# Nanobody substitutions against a DUF3830 family protein

Target, a DUF3830 family protein or one domain of it: MKYIVLKAREIGELKARLLTDKAPETCAKFWEALPLQVSLSTWGDELYGTIPVDIGAENPREEFEIGDIAYWLQGSGFCILYGRTPASTSDKPRLISPGNPLAKIEGDVSVFKGLRGLKLTVEREEE

Starting nanobody: QVQLQESGGGLVAAGGSLRLSCAASGNSFSTLSLGWYRQAPGKERELVASIIRRDITYYADSVKGRFTISRDNAKNTVYLAMASLKPEDTAVYYCAARRSGDTFVLLYEVDDADYWGQGTQVTVSS

Structure prediction before any mutation:
């Protein structure tokens, strides 16, 4: 199991499990790029930002589950999904266009509610 | 600083078309995230359409398929082409902008915008 750690003053530390079973190439390329500092913007209950990682489509979808982290293909984006977005058709998070599954947060995602952007450090949790 | 000036509003019959323009002055236009908002009487200001530098666009559900946002970087202008207009589209339309920092910003919440035009009235008669 490969884990990443999300660090910011506003949220403390959260762990997320890489979804290597769903998107092995995505996870591998993302892992090799860590650590990253990412500037995220808020879009409904989504925080997203461009990362310097170029990844092709792998098991892509627009709709995700609360607590998912996705790689947004059109924007090369790191997307934290914690509720409805402006693109949602239900209570589930939905990207504006397809993304690959990347990780699942283990912890309380309500810490993201109400943020108007976030500067985040993403690191490997190597065990 | 960025200054925004809307034009192209007016009275139009239901089913008609209008094209709004927003001229931007000041700093570099190509670094702006741009959008159109509207405010009907007694309602909150709401996003209509937004666009960022990679031609990524977002539309409110109420206008999808009828409205088109576009921009012309050579003319420092953002446009809203409105077709199949309905009385419910009656509002003051505002051009809005935000300077992008380290990441792109797709305008959505009113608080996402840093700069506003003075607005242009669109009235759609039955």
């Amino acid at each position: 199991m490969k884990y990443i750690v999300l660090k910011a003053r506003e949220i403390g530390e959260l762990k997320a499990r890489l979804l290597t079973d769903k998107a092995p190439e995505t996870c591998a390329k993302f892992w090799e790029a860590l650590p990253l500092q990412v500037s995220l913007s808020t879009w409904g209950d989504e925080l997203y930002g461009t990362i310097p990682v170029d990844i092709g489509a792998e098991n892509p979808r627009e709709e995700f589950e609360i607590g998912d982290i996705a790689y947004w293909l059109q924007g090369s984006g790191f997307c934290i999904l914690y509720g409805r977005t402006p693109a949602s058709t239900s209570d589930k998070p939905r990207l504006i266009s397809p993304g690959n599954p990347l990780a699942k947060i283990e912890g309380d995602v309500s810490v993201f509610k109400g943020l108007r952007g976030l500067k985040l450090t993403v690191e490997r949790e190597e065990e | 600083q960025v200054q925004l000036q809307e034009s192209g509003g007016g009275l139009v019959a239901a089913g008609g078309s209008l094209r709004l323009s927003c001229a931007a002055s000041g700093n570099s236009f190509s670094t702006l995230s741009l959008g159109w908002y509207r405010q009907a009487p007694g309602k909150e200001r709401e996003l209509v359409a937004s666009i960022i530098r990679r031609d990524i666009t977002y539309y409110a559900d109420s206008v999808k398929g009828r409205f088109t946002i576009s921009r012309d970087n050579a003319k420092n202008t953002v446009y809203l082409a409105m077709a199949s207009l309905k009385p419910e589209d009656t509002a003051v339309y505002y051009c809005a902008a935000r300077r992008s920092g380290d990441t792109f910003v797709l305008l959505y919440e009113v608080d996402d915008a840093d700069y506003w035009g003075q607005g242009t009235q669109v009235t759609v008669s039955s």

The site spans target strands carrying S41, T42, W43, E46, Y48, G49, T50 and W72, and loops carrying Q74, G75, P86, A87, I96 and R116. At the start, the nanobody's CDR2 rests I56 on target W72 and Q74, and Y58 on W43, P86 and I96. CDR3 adds F104, L106 and Y108, among others.

All structures and binding effects here are computed, not measured. Numbering runs sequentially along each chain, without an antibody scheme. Substitutions are always in the nanobody, and each step is compared with the current lead, initially the starting sequence.

## 1. R98Y and D111P

R98Y with D111P is predicted to destabilize the complex. In CDR3, R98 sits near the like-charged target R116, which D111 only grazes. Tyrosine could relieve that repulsion, but proline removes an acid and restricts the backbone. The variant has no reliable pose to show which effect matters.

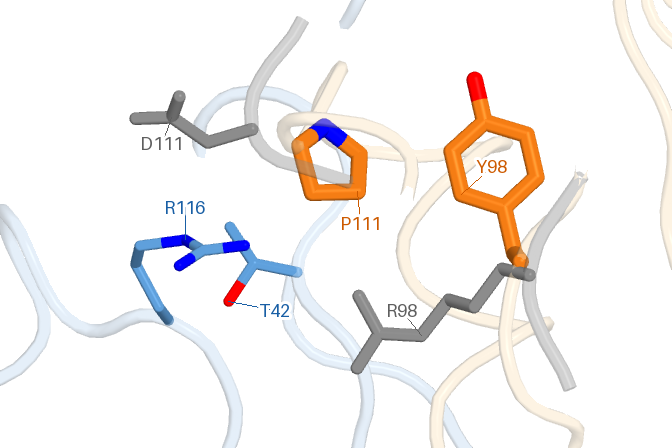
D111P and R98Y overlaid on the earlier pose near target T42 and R116, with old side chains gray, new ones orange and target residues blue. Throughout, dashed lines are the polar contacts of just the one model drawn; only those that persist from model to model count as bonds in the text.

## 2. I56F and F104N

Combining I56F and F104N scores below the current lead. I56 lies against target W72 and Q74, while F104 covers T50 and W72 and hydrogen-bonds to S41 through its backbone. The variant cannot be placed with confidence. Crowding at 56 or the loss of a nonpolar ring at 104 could each disturb the packing around W72.

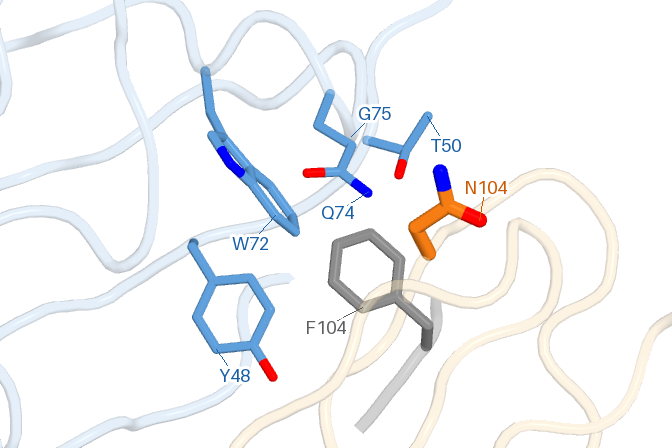
F104N with target Y48, T50, W72, Q74 and G75.

## 3. F104L and Y108D

The CDR3 pair F104L and Y108D is predicted to weaken the complex. Leucine keeps 104 hydrophobic but offers target T50 and W72 less surface. Aspartate replaces a ring resting on target P86 with a short, charged group, probably a poor partner for proline. No dependable pose emerges.

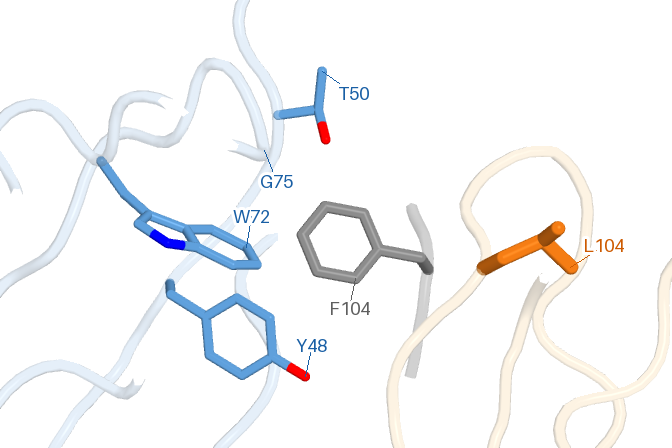
F104L superimposed on the earlier pose, with target Y48, T50, W72 and G75.

## 4. V105A and E109D

V105A with E109D scores far above the starting design and becomes the current lead. Both shorten CDR3 side chains that do little directly: V105 brushes target S41 and Y48, A105 brushes only Y48, and neither acid at 109 holds a steady contact.

The larger changes lie elsewhere. Nanobody I56 gains packing on target I96, T103 on T50, and L106 on Y48, while F104 leaves T50. The smaller side chains may let the loop settle differently, though neither can be credited alone.

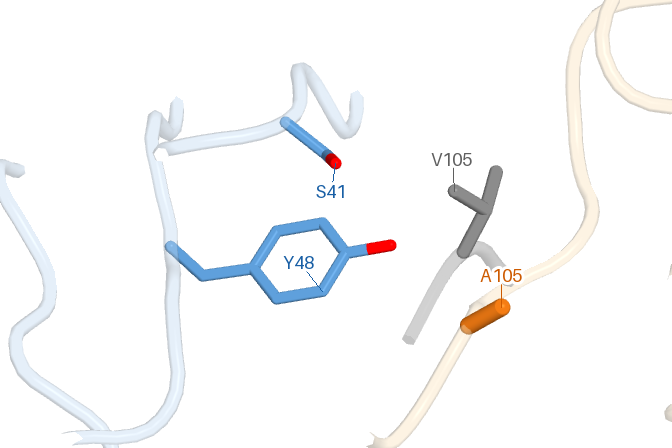
V105A beside target S41 and Y48.

## 5. L106S and D112N

Introducing L106S and D112N is predicted to destabilize the complex strongly. L106 nestles against target W43 and Y48 and forms a backbone hydrogen bond with Y48, whereas D112 only skims T42. The variant's placement is uncertain, but serine is plausibly too small to cover those aromatic rings.

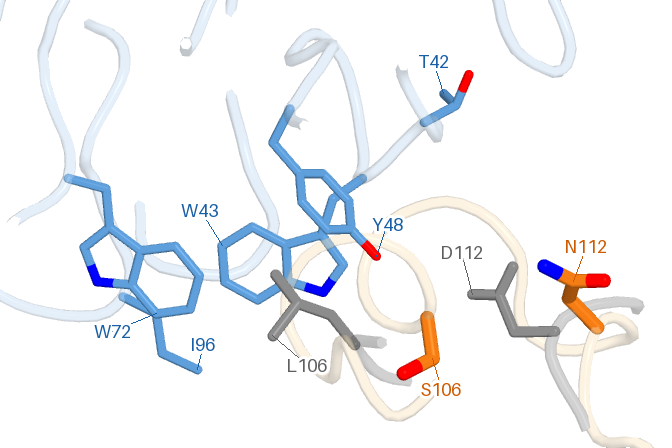
L106S and D112N laid onto the earlier pose, with target T42, W43, Y48, W72 and I96.

## 6. R54E and T57P

The CDR2 substitutions R54E and T57P score far below the current lead. R54 hydrogen-bonds to the backbone of target Q74, and T57 has only slight contact with I96. Glutamate cannot replace arginine as a donor, and proline may distort the backbone between nanobody I56 and Y58. Without a trustworthy pose, both explanations remain inferences.

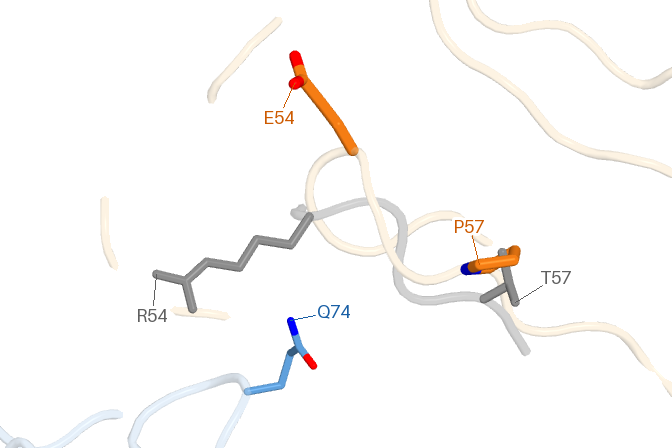
R54E and T57P near target Q74.

## 7. R54N and L106F

Together, R54N and L106F are predicted to destabilize the complex. F106 keeps leucine's contacts with target W43 and Y48 and extends to W72 and I96. However, the shorter N54 loses the bond to Q74, and nanobody L107 loses its backbone hydrogen bond to W43. These losses may outweigh the added packing, so phenylalanine itself is not ruled out.

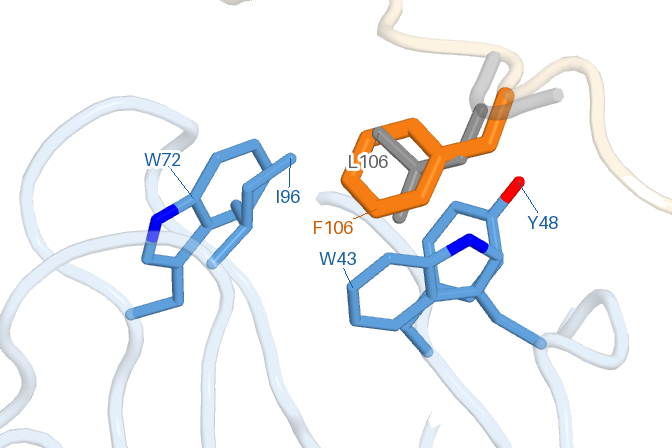
L106F among target W43, Y48, W72 and I96.

## 8. R54Y and Y108D

With R54Y and Y108D, the design scores far below the current lead. Arginine's bond to the target Q74 backbone and tyrosine's packing on P86 are both at stake, and no convincing pose results. A rigid ring at 54 may be unable to position a donor as flexible arginine does.

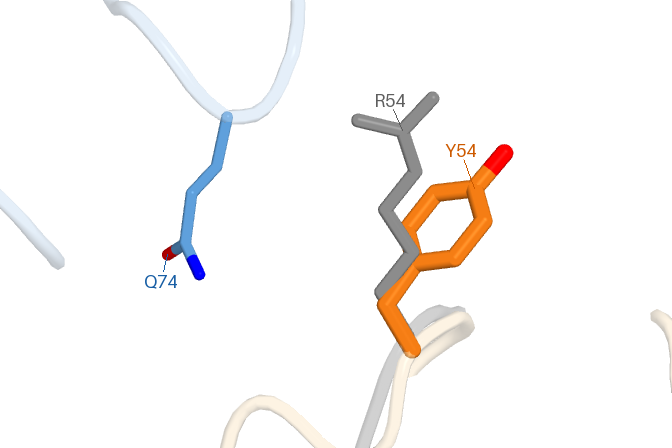
R54Y overlaid on the earlier pose beside target Q74.

## 9. F104R and D112K

A large destabilization is predicted for F104R with D112K. In the current lead, F104 lies on target W72 and G75, and D112 lightly touches T42. The variant has no well-defined placement. It trades a hydrophobic ring for a charge and makes CDR3 considerably more positive, which may be unfavorable near target R116.

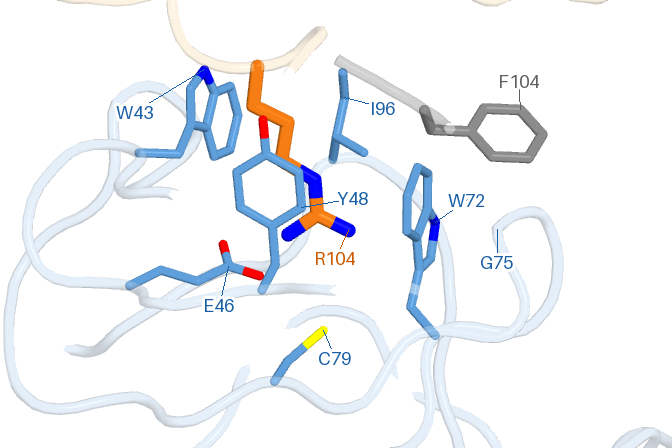
F104R set on the earlier pose, with target W43, E46, Y48, W72, G75, C79 and I96.

## 10. T103V and L107I

T103V plus L107I scores far below the current lead. In CDR3, T103 rests on target T50, and L107 bonds to W43 through its backbone. Valine drops a hydroxyl, and isoleucine moves a branch closer to the main chain. The pose is unreliable, and the contacts do not explain so large an effect from such conservative changes.

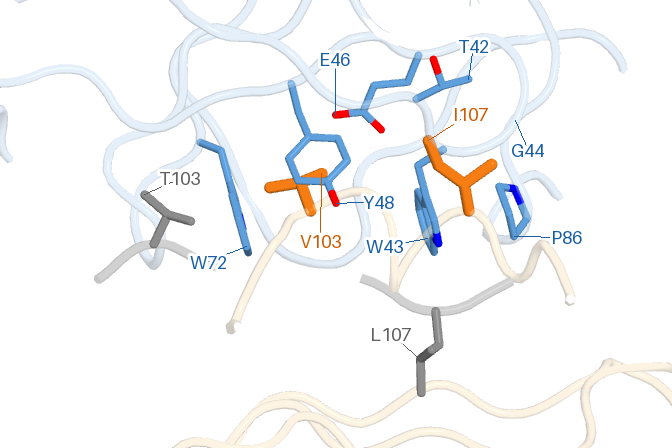
T103V and L107I superimposed on the earlier pose, with target T42, W43, G44, E46, Y48, W72 and P86.

## 11. R54G and Y108D

Pairing R54G with Y108D is predicted to destabilize the complex greatly. Glycine has no side chain to reach target Q74, and aspartate lacks the ring that covers P86. Again the nanobody cannot be placed reliably. Y108D has now fared poorly with different partners, suggesting a cost of its own, although each partner also alters a contact residue.

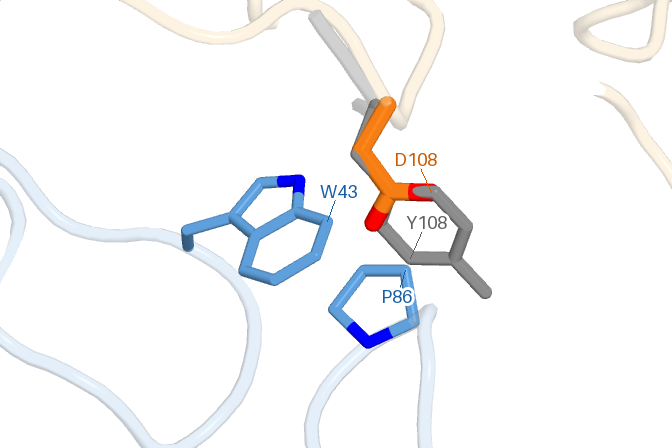
Y108D beside target W43 and P86.

## 12. R98F and F104V

The variant carrying R98F and F104V falls far below the current lead. R98 only brushes target S41 and Y48, while F104 covers W72 and G75. No credible pose is found. Valine joins asparagine, leucine and arginine as replacements at 104 in lower-scoring pairs, consistent with a preference for a flat aromatic ring.

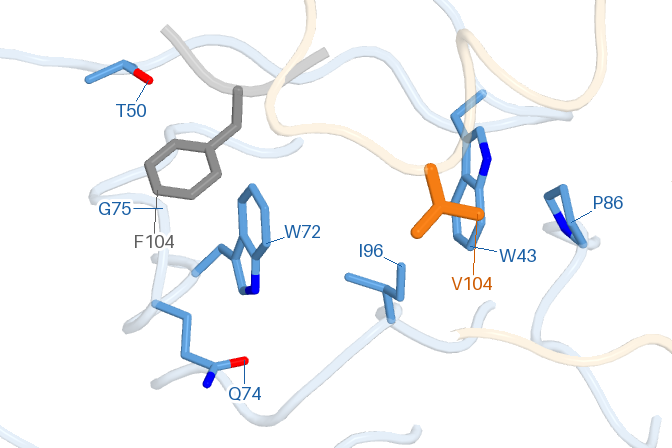
F104V laid onto the earlier pose, with target W43, T50, W72, Q74, G75, P86 and I96.

## 13. T31R and D111E

T31R with D111E is predicted to stabilize the complex, and both are carried forward. Position 31, in CDR1, has no steady target contact before or after. D111 forms a salt bridge with target R116 in the current lead, whereas the longer E111 merely grazes it. Nanobody D109 and D112 pair with R116 instead, and T103 loses its packing on T50. The gain may come from this rearrangement of acids, though T31R could contribute indirectly.

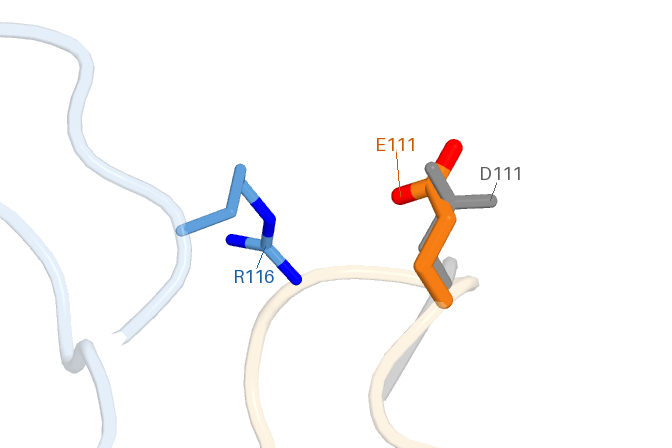
D111E near target R116.

## 14. T103P and L106R

Adding T103P and L106R scores above the current lead, and this variant takes its place. R106 keeps leucine's packing on target W43 and Y48 and the backbone bond to Y48. It also reaches W72 and I96 and forms a salt bridge with E46. Arginine seems well suited here, with a long chain and flat head for the aromatic rings and a charge for the acid.

P103, like threonine before it, only skims target T50, but it may shape the loop. Nanobody D102 gains hydrogen bonds to the side chain and backbone of T50, and R98 bonds to S41. The improvement comes despite the loss of nanobody I56's packing on I96, L107's bond to W43 and D112's salt bridge with R116.

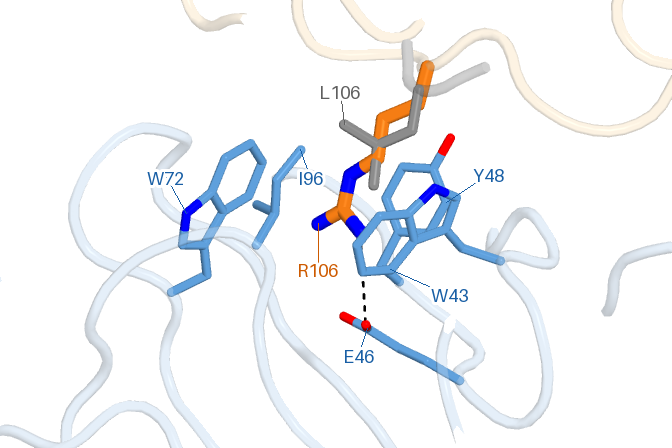
L106R among target W43, E46, Y48, W72 and I96.

## 15. R106K and Y108Q

R106K with Y108Q is predicted to destabilize the complex sharply. K106 retains the salt bridge with target E46 and arginine's other contacts, except the one with W72. Q108 still lies against W43 and P86, as tyrosine does. The contacts change too little to account fully for the drop, but both new side chains offer less flat surface, which may matter against tryptophan and proline.

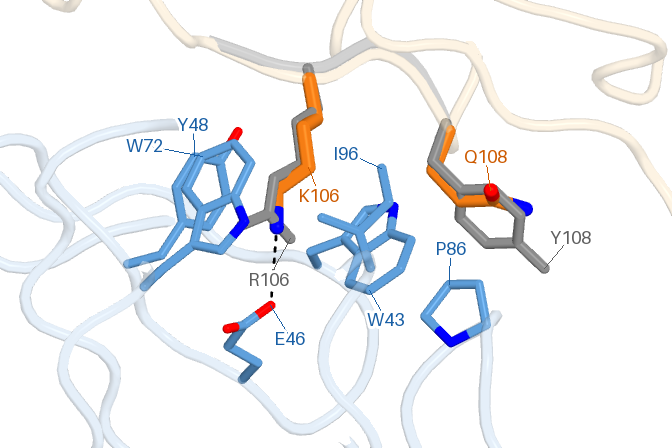
R106K and Y108Q with target W43, E46, Y48, W72, P86 and I96.

## 16. R54Y and D109E

The combination of R54Y and D109E scores far below the current lead. Y54 only brushes target Q74, losing arginine's hydrogen bond to its backbone. E109 keeps aspartate's charge but loses the salt bridge with R116, suggesting that side-chain length matters here. Either loss could contribute.

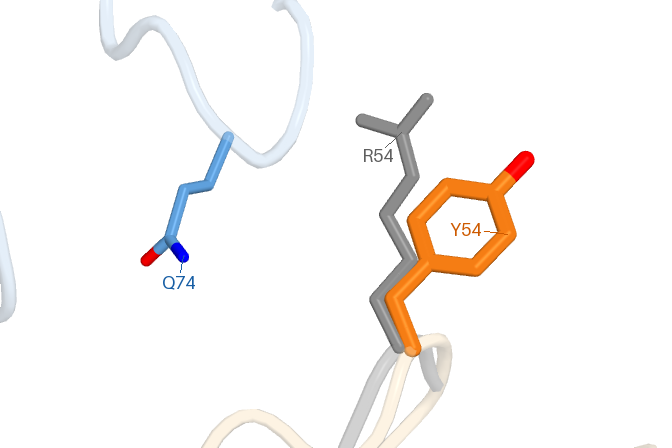
R54Y beside target Q74.

## What the predictions favor

The best design overall comes from step 14. It carries T31R, T103P, V105A, L106R, E109D and D111E, has a confidently modelled interface, and scores far above the start.

Final nanobody: QVQLQESGGGLVAAGGSLRLSCAASGNSFSRLSLGWYRQAPGKERELVASIIRRDITYYADSVKGRFTISRDNAKNTVYLAMASLKPEDTAVYYCAARRSGDPFARLYDVEDADYWGQGTQVTVSS

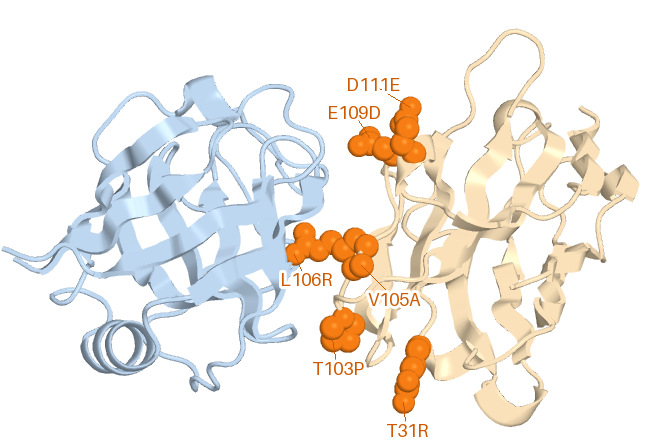
The final complex, with the target pale blue, the nanobody pale orange and side chains that differ from the start as orange spheres.

The predictions favor broad coverage of the target's aromatic and nonpolar surface. Nanobody Y58 and Y108 supply rings for W43 and P86, with Y58 also bonding to the P86 backbone. I56 and F104 provide hydrophobic packing on W72. At 106, arginine combines packing on W43, Y48, W72 and I96 with a salt bridge to E46.

Around this core, the models favor a long donor at 54 for the target Q74 backbone, R98 for S41, D102 for T50, and a short acid at 109 for R116. Alanine at 105 and proline at 103 accompany gains and may help position CDR3.

The changes to avoid, by these predictions, are replacing R54, removing the rings at 104 or 108, and putting a small polar residue at 106. Even similar side chains, such as lysine at 106 or glutamate at 109, appear in much lower-scoring variants. Because substitutions always come in pairs, each single-position preference remains an inference.